The target is glycine cleavage system H protein from Euplotidae.

Target sequence: MLKIFYKKATCKVPMMTSRNNRMFAVHTKFTKQHEWIKYDDVSKEGTFGITDYAQKELGDIVFVDFPFKGDKFNQGDVIGAVESVKTSAQVYVPVQSEVIENNTEIETNPALVNEDPHGKGWISKLKITNEEDITKLMDEKQYKEYLATL

Starting binder: SLIMEIKVAFRVATYKLVKRLANYLLERAGEEEAEKIKRAYYEIRRVLREKFDKLHKEIEAAQ

Predicted complex (target, then binder):
Amino acid sequence: MLKIFYKKATCKVPMMTSRNNRMFAVHTKFTKQHEWIKYDDVSKEGTFGITDYAQKELGDIVFVDFPFKGDKFNQGDVIGAVESVKTSAQVYVPVQSEVIENNTEIETNPALVNEDPHGKGWISKLKITNEEDITKLMDEKQYKEYLATL
Amino acid sequence: SLIMEIKVAFRVATYKLVKRLANYLLERAGEEEAEKIKRAYYEIRRVLREKFDKLHKEIEAAQ
Repeated sequence: MLKIFYKKATCKVPMMTSRNNRMFAVHTKFTKQHEWIKYDDVSKEGTFGITDYAQKELGDIVFVDFPFKGDKFNQGDVIGAVESVKTSAQVYVPVQSEVIENNTEIETNPALVNEDPHGKGWISKLKITNEEDITKLMDEKQYKEYLATL
Repeated sequence: SLIMEIKVAFRVATYKLVKRLANYLLERAGEEEAEKIKRAYYEIRRVLREKFDKLHKEIEAAQ
């Protein structure tokens, strides 16, 4: 029985499918420490960074410190840091995960975290190892309500 | 201010150096030793952040 090889062939789902099609779902979630994660529930991978609110509070970002590739973290562990001209912030991992890849573009150009925090300013890609942690995070509406209390 | 800019540059350079040294050691390490190096790196990063935060506040208060 060779089902393992067959599974590899079926794991690719195109992101460009129509707006009416639910081929897969990308979920955007937020932490109270102002991190975002875009989670793909098919691949069990997520891309995360700091929010627009966080980059505004920090000011001009001059350095990002990344985890080592392959490192494993529990939800809420310190995974990295973002340094600005006026202060620094620790970055907390949103969910139990393993680091797949770090953003080398912001390593050489940290200003991208200011310019496009939810897009090009992503910090790391993660393999989610505990999907229940996603359910503990805020959605966009909850995060906006949380920001209003600050 | 120029003093704050120098402090930021020093902070960033220090983090880059510590990371470079950690990576150098990791390239020569076995699995058990690598885990110790990574833990030490994360602890050093935490301690450095605390000291740079204190330095920042002292410089800010002096201006």

All structures and outcomes here are computed predictions, and none has been verified by experiment.

The binder's Arg11 forms a salt bridge with target Glu83 and a hydrogen bond to the Ser84 backbone. Is R11M bad news for binding?

Result: No, good news: predicted binding rises, and this design becomes the parent for further swaps. Met11 only grazes target Val62, Glu83 and Ser84, while the binder's Arg49 settles against Ser88. These contacts do not readily explain the gain.

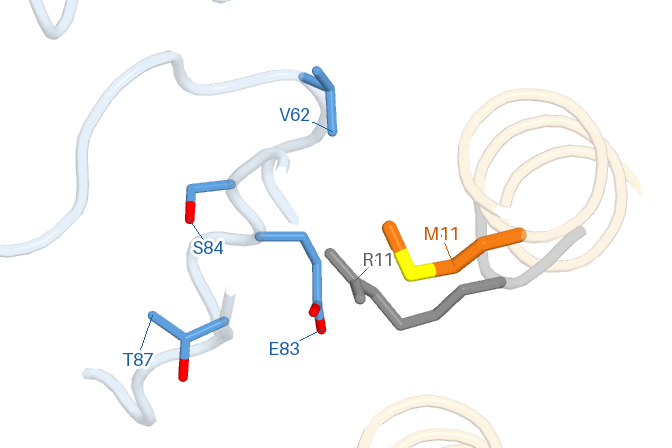
R11M near target Val62, Glu83 and Ser84, with the old side chain gray, the new one orange and target residues blue. Throughout, dashed lines are the polar contacts of just the one model drawn; some don't hold up in repeat predictions, and the text doesn't count them.

Tyr15, on the binder's first helix, rests against target Phe63 and Glu83. Is Y15M likely to reinforce the interaction?

Result: No, it is likely undermined, so the parent stays. Met15 keeps Phe63 but loses Glu83, and that reduced coverage may be the cost.

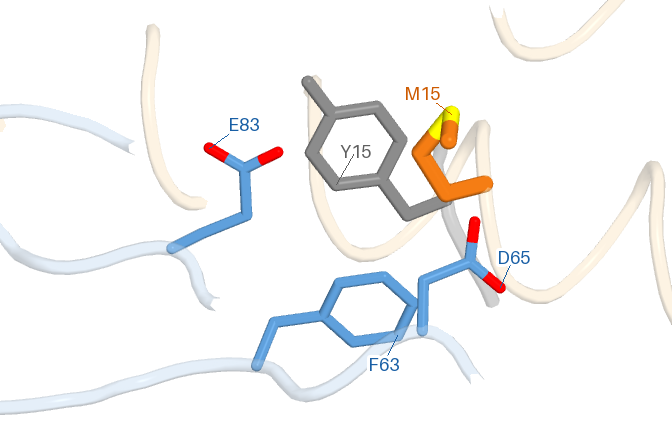
Y15M beside target Phe63, Asp65 and Glu83.

Arg45, on the binder's second helix, lies against target Asp65 and pairs with its charge. Is the effect of R45W on affinity positive, negative or null?

Result: Strongly negative in the prediction, and the swap is dropped. No reliable bound arrangement emerges. Tryptophan may be too bulky here and poorly suited to the acidic surface.

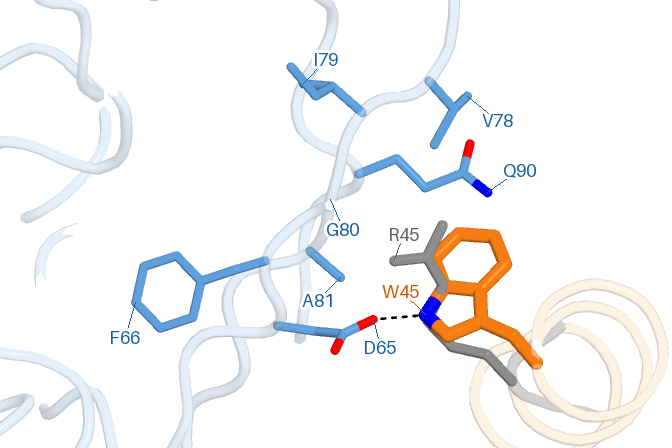
R45W near target Asp65, Gly80 and Ala81.

The binder's Lys19 and Lys38 pair with target Asp65 and Asp71 respectively, and both touch Phe68. Its Arg49 hydrogen-bonds to target Ser88. Do K19S, K38Y and R49Y improve recognition of the target?

Result: No, predicted recognition worsens greatly, and the parent stands. The binder cannot be placed with confidence. Removing positive charges from an acidic interface is a plausible cause, though no single swap can be blamed.

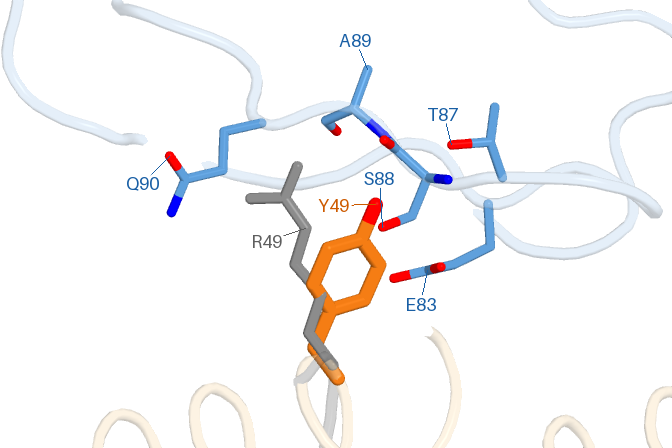
R49Y laid onto the parent's pose, near target Glu83, Ser88 and Gln90.

The parent's Tyr42 leans on target Phe68. Does Y42R spell trouble for binding?

Result: No, binding is predicted to rise, and Arg42 is carried forward. It trades the ring contact for a salt bridge with target Asp71, suggesting that charge pairing is worth more at this spot.

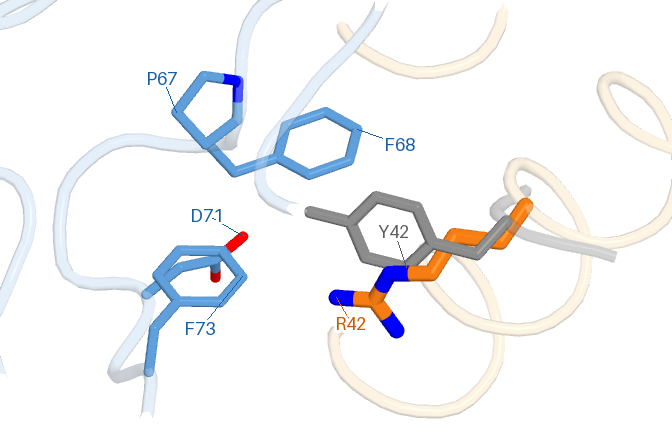
Y42R beside target Phe68 and Asp71.

Along the binder's first helix, Val8 touches target Val62 and Val85, Lys16 touches Phe63, and Leu26 touches Phe68. Are V8Y, K16W and L26F likely to strengthen the interaction?

Result: No, it is likely much weakened, and none is kept. Tyr8 hydrogen-bonds to the Val85 backbone but leaves Val62, Trp16 hardly reaches the target, and Phe26 stays on Phe68. The larger rings may fit less snugly, but their effects cannot be separated.

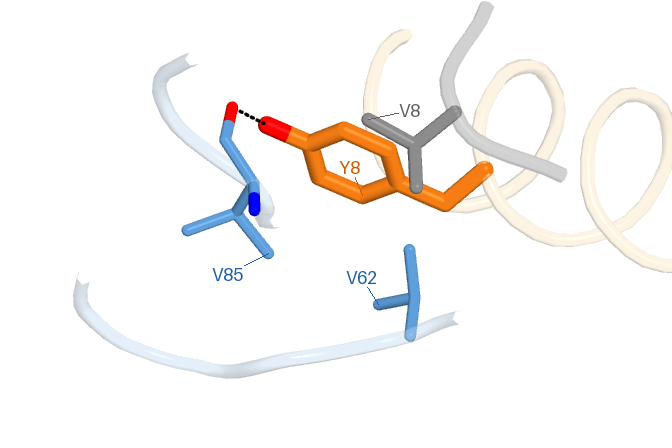
V8Y with target Val62 and Val85.

The binder's Lys38 and Arg42 both pair with target Asp71, while its Arg49 contacts Ser88 and Gln90. Is the combined effect of K38R, R42F and R49E on affinity positive, negative or null?

Result: Negative by a wide predicted margin, so the parent remains. The model finds no dependable complex. Phe42 cannot form a salt bridge and Glu49 puts an acid near target Glu83, either of which could contribute.

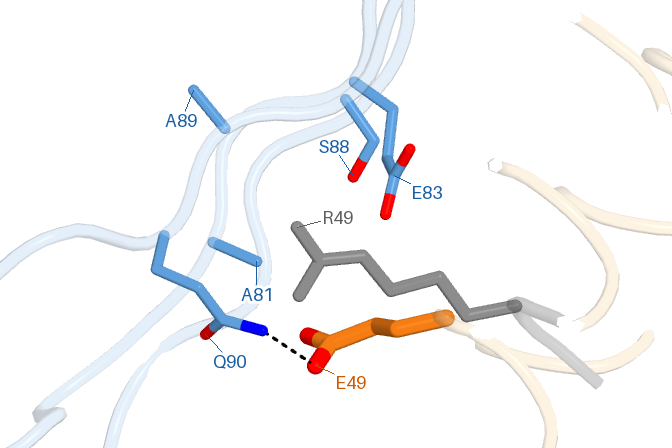
R49E near target Glu83, Ser88 and Gln90.

In the parent, Met11 skims target Val62 and Ser84, Lys16 lies on Phe63, and His56 meets Lys86. Do M11R, K16A and H56Q confer better recognition?

Result: No, modelled recognition worsens, and the design is set aside. Arg11 regains its bonds to Glu83 and Ser84, but Ala16 scarcely reaches Phe63 and Gln56 holds no lasting contact. Lost packing may matter, as may undoing the earlier helpful swap.

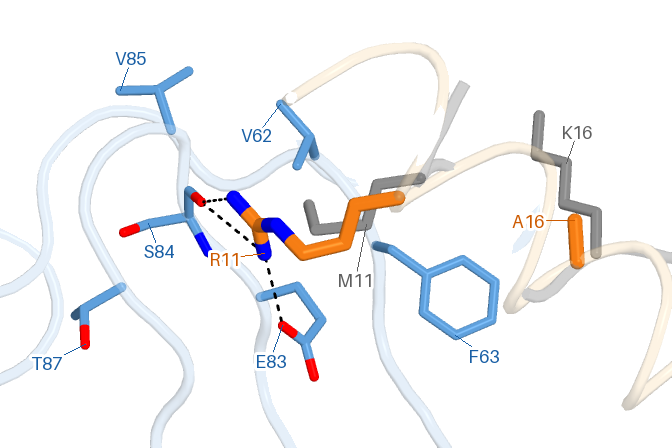
M11R and K16A near target Phe63, Glu83 and Ser84.

The binder's Tyr15 covers target Phe63 and Glu83, its Lys38 pairs with Asp71, and its Arg45 now bridges Asp65 and Glu83. Are Y15K, K38M and R45I bad news for binding?

Result: Yes, predicted binding suffers badly, and the parent is retained. Lys15 gains a salt bridge to Glu83, but Met38 keeps only its contact with target Phe68, and Ile45 just brushes Asp65. The new charge pair probably cannot repay those lost.

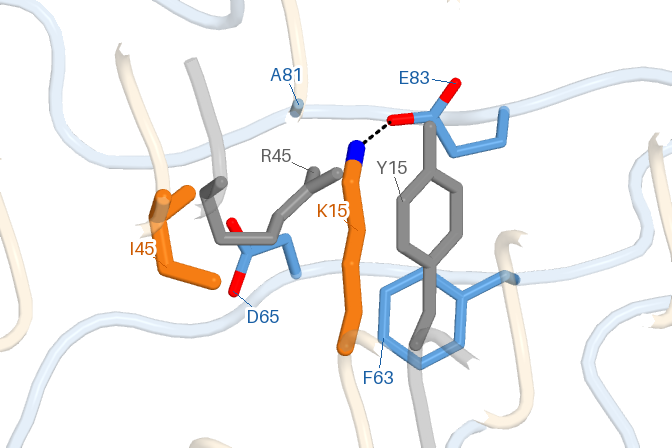
Y15K and R45I with target Phe63, Asp65 and Glu83.

The binder's Lys19 pairs with target Asp65, bonds to the Phe66 backbone and touches Phe68. Its Tyr15 still covers Phe63 and Glu83, and its His56 meets only Lys86. Are Y15M, K19R and H56R likely to reinforce the interaction?

Result: Yes, it is expected to be reinforced, and all three enter the parent. Arg19 keeps the lysine's contacts and adds a backbone hydrogen bond to target Pro67. Arg56 pairs with Glu83, bonds to the Ser84 and Thr87 backbones, and lies along target residues Val85 to Ser88. Met15 now touches both Phe63 and Glu83, and the binder's Phe52 meets Val62 and Glu83. Since Y15M alone fared worse earlier, the arginines, with their extra hydrogen-bond donors, may be responsible, though this design isolates neither.

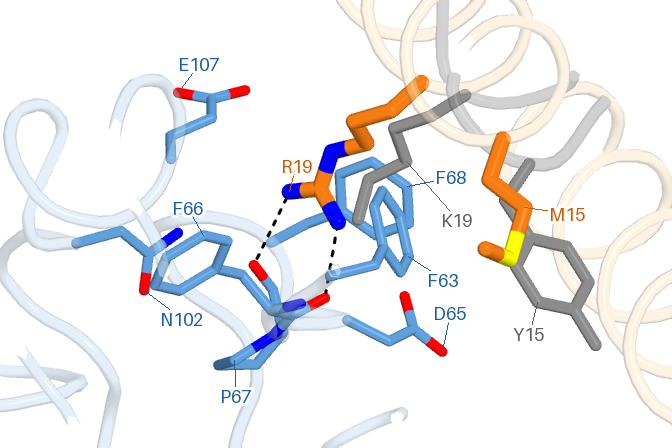
K19R and Y15M near target Phe63, Asp65, Phe66 and Pro67.

In this parent, Arg49 pairs with target Glu83 and hydrogen-bonds to Ser88. Is the effect of R49L on affinity positive, negative or null?

Result: Sharply negative, as computed, so Arg49 stays. Leu49 makes only glancing contact with target Ala81 and Glu83, and the binder's Arg45 also loses its bridge to Glu83. This site seems to need a long, positively charged side chain.

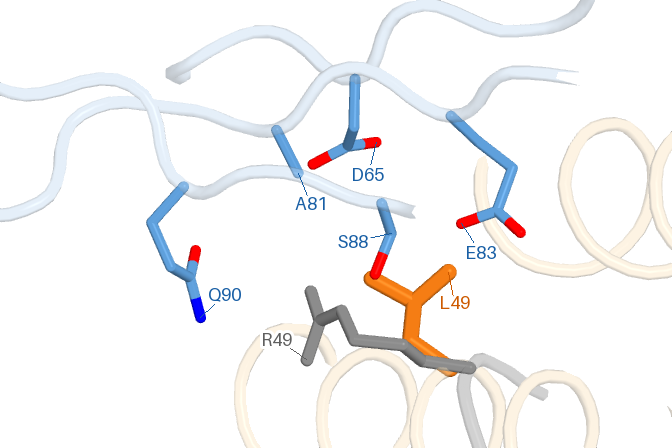
R49L near target Ala81, Glu83 and Ser88.

The binder's Val12 sits against target Val62. Does V12H improve recognition?

Result: No, predicted recognition falls steeply, and Val12 is kept. His12 still touches Val62, but the binder's Phe52 loses Val62 and its Arg56 loses Val85. A larger, polar ring may disturb this nonpolar patch, though the contacts hardly explain so large a drop.

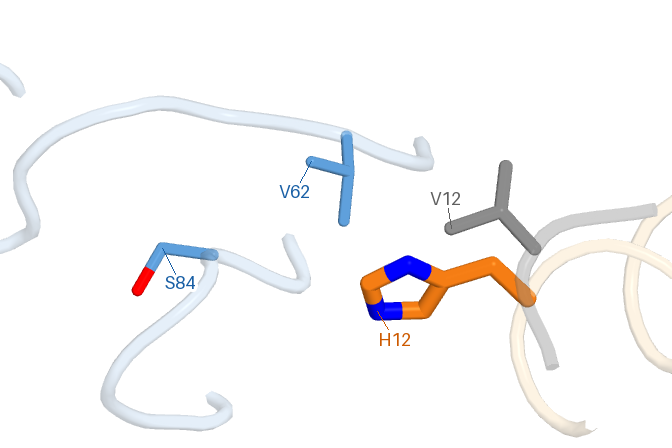
V12H beside target Val62 and Ser84.

The binder's Met15 contacts target Phe63 and Glu83. Its Leu26 and Tyr41 touch Phe68, and Tyr41 also hydrogen-bonds to Asp65. Do M15P, L26N and Y41E bode ill for binding?

Result: Yes, modelled binding suffers severely, and the swaps are discarded. No trustworthy placement is found. Proline may break the first helix, asparagine offers Phe68 little nonpolar surface, and glutamate may repel Asp65.

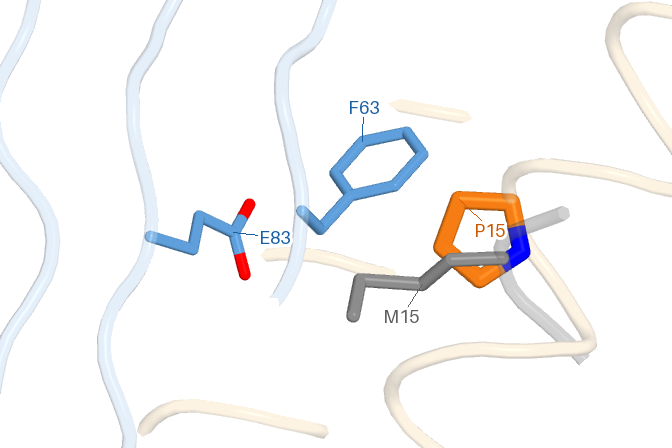
M15P with target Phe63 and Glu83.

The parent's Met15 and Lys16 share target Phe63, while its Tyr41 spans Asp65 and Phe68. Are M15R, K16R and Y41M likely to strengthen the interaction?

Result: No, it is likely to be heavily undermined, and the parent holds. Arg15 keeps Phe63 and pairs with Glu83, Arg16 turns toward target Glu107 and Thr108, and Met41 gives up Asp65 and nearly leaves Phe68. Looser packing around Phe63, Asp65 and Phe68 may outweigh the new bonds.

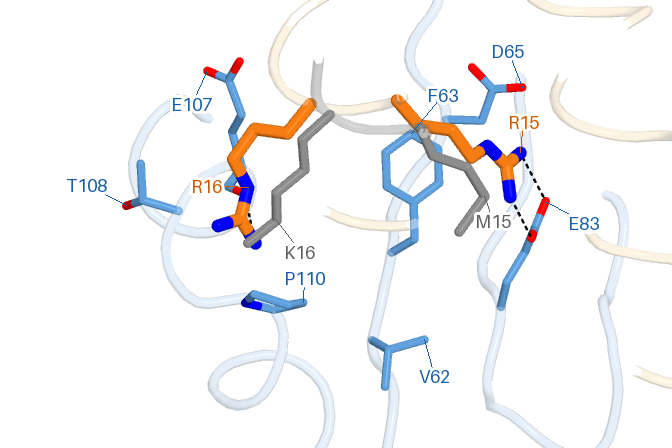
K16R and M15R near target Phe63, Glu83, Glu107 and Thr108.

The binder's Arg45 touches target Phe63 and forms salt bridges with Asp65 and Glu83. Is the effect of R45Y on affinity positive, negative or null?

Result: About null in the prediction, so Arg45 remains. Tyr45 lies across target Phe63, Asp65, Ala81 and Glu83, and hydrogen-bonds to Glu83. Broad packing and a hydroxyl apparently make up for the charge, which tryptophan failed to do in an earlier parent.

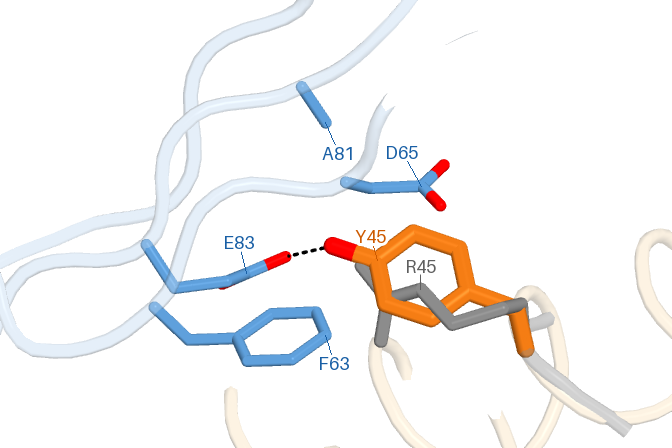
R45Y among target Phe63, Asp65, Ala81 and Glu83.

The binder's Arg56 pairs with target Glu83 and follows the stretch from Ser84 to Ser88. Does R56G confer improved recognition?

Result: No, recognition is predicted to be far worse, and the swap is rejected. Gly56 has no stable contact, and the binder's Phe52 loses Val62 and Glu83. The arginine probably anchors this end of the helix, which glycine may also loosen.

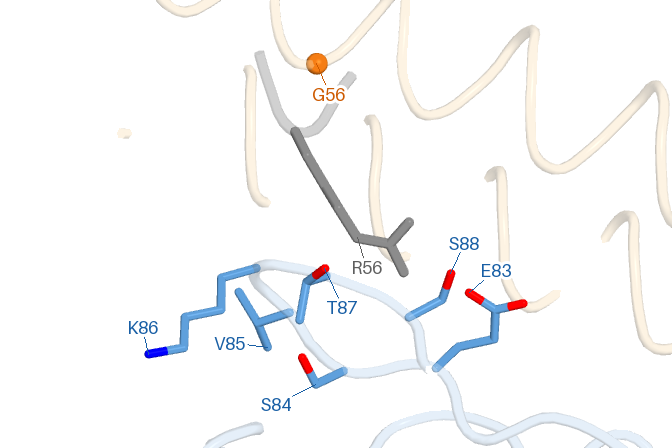
R56G beside target residues Glu83 to Ser88.

The best design carries R11M, Y15M, K19R, Y42R and H56R. It is predicted to bind far better than the starting binder, with a confidently modelled interface.

Final binder: SLIMEIKVAFMVATMKLVRRLANYLLERAGEEEAEKIKRAYREIRRVLREKFDKLRKEIEAAQ

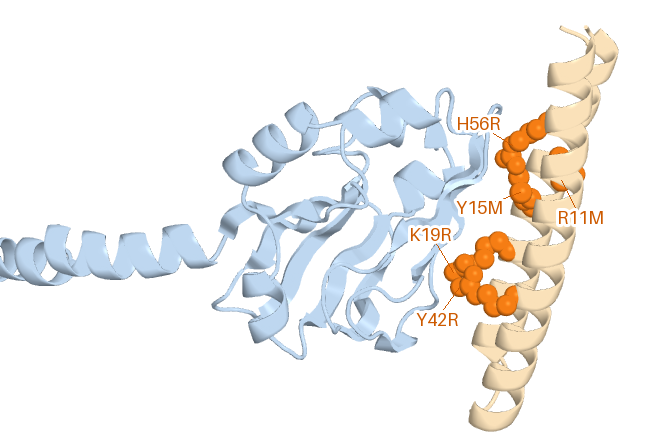
The final complex, with the target pale blue, the binder pale orange and side chains changed from the start as orange spheres.

The predictions favor a binder that meets this target's acids and exposed backbone with long, positive side chains. That means arginine at binder position 19 for target Asp65 and the adjoining backbone, arginines at 49 and 56 for Glu83 and the loop after it, and lysine at 38 for Asp71. Position 45 accepts arginine or tyrosine. Methionine at 11 and arginine at 42 are also favored, although neither holds a steady contact in the final complex.

Around these charges, the predictions favor close packing: binder Val12 and Phe52 on target Val62, Met15 and Lys16 on target Phe63, and Leu26 and Tyr41 on target Phe68. They argue against histidine at 12, tryptophan at 45, leucine at 49 and glycine at 56. With less certainty, because the swaps came in groups, they also discourage removing several positive charges, placing acids near the target's acids, and putting proline or several bulky rings in the first helix.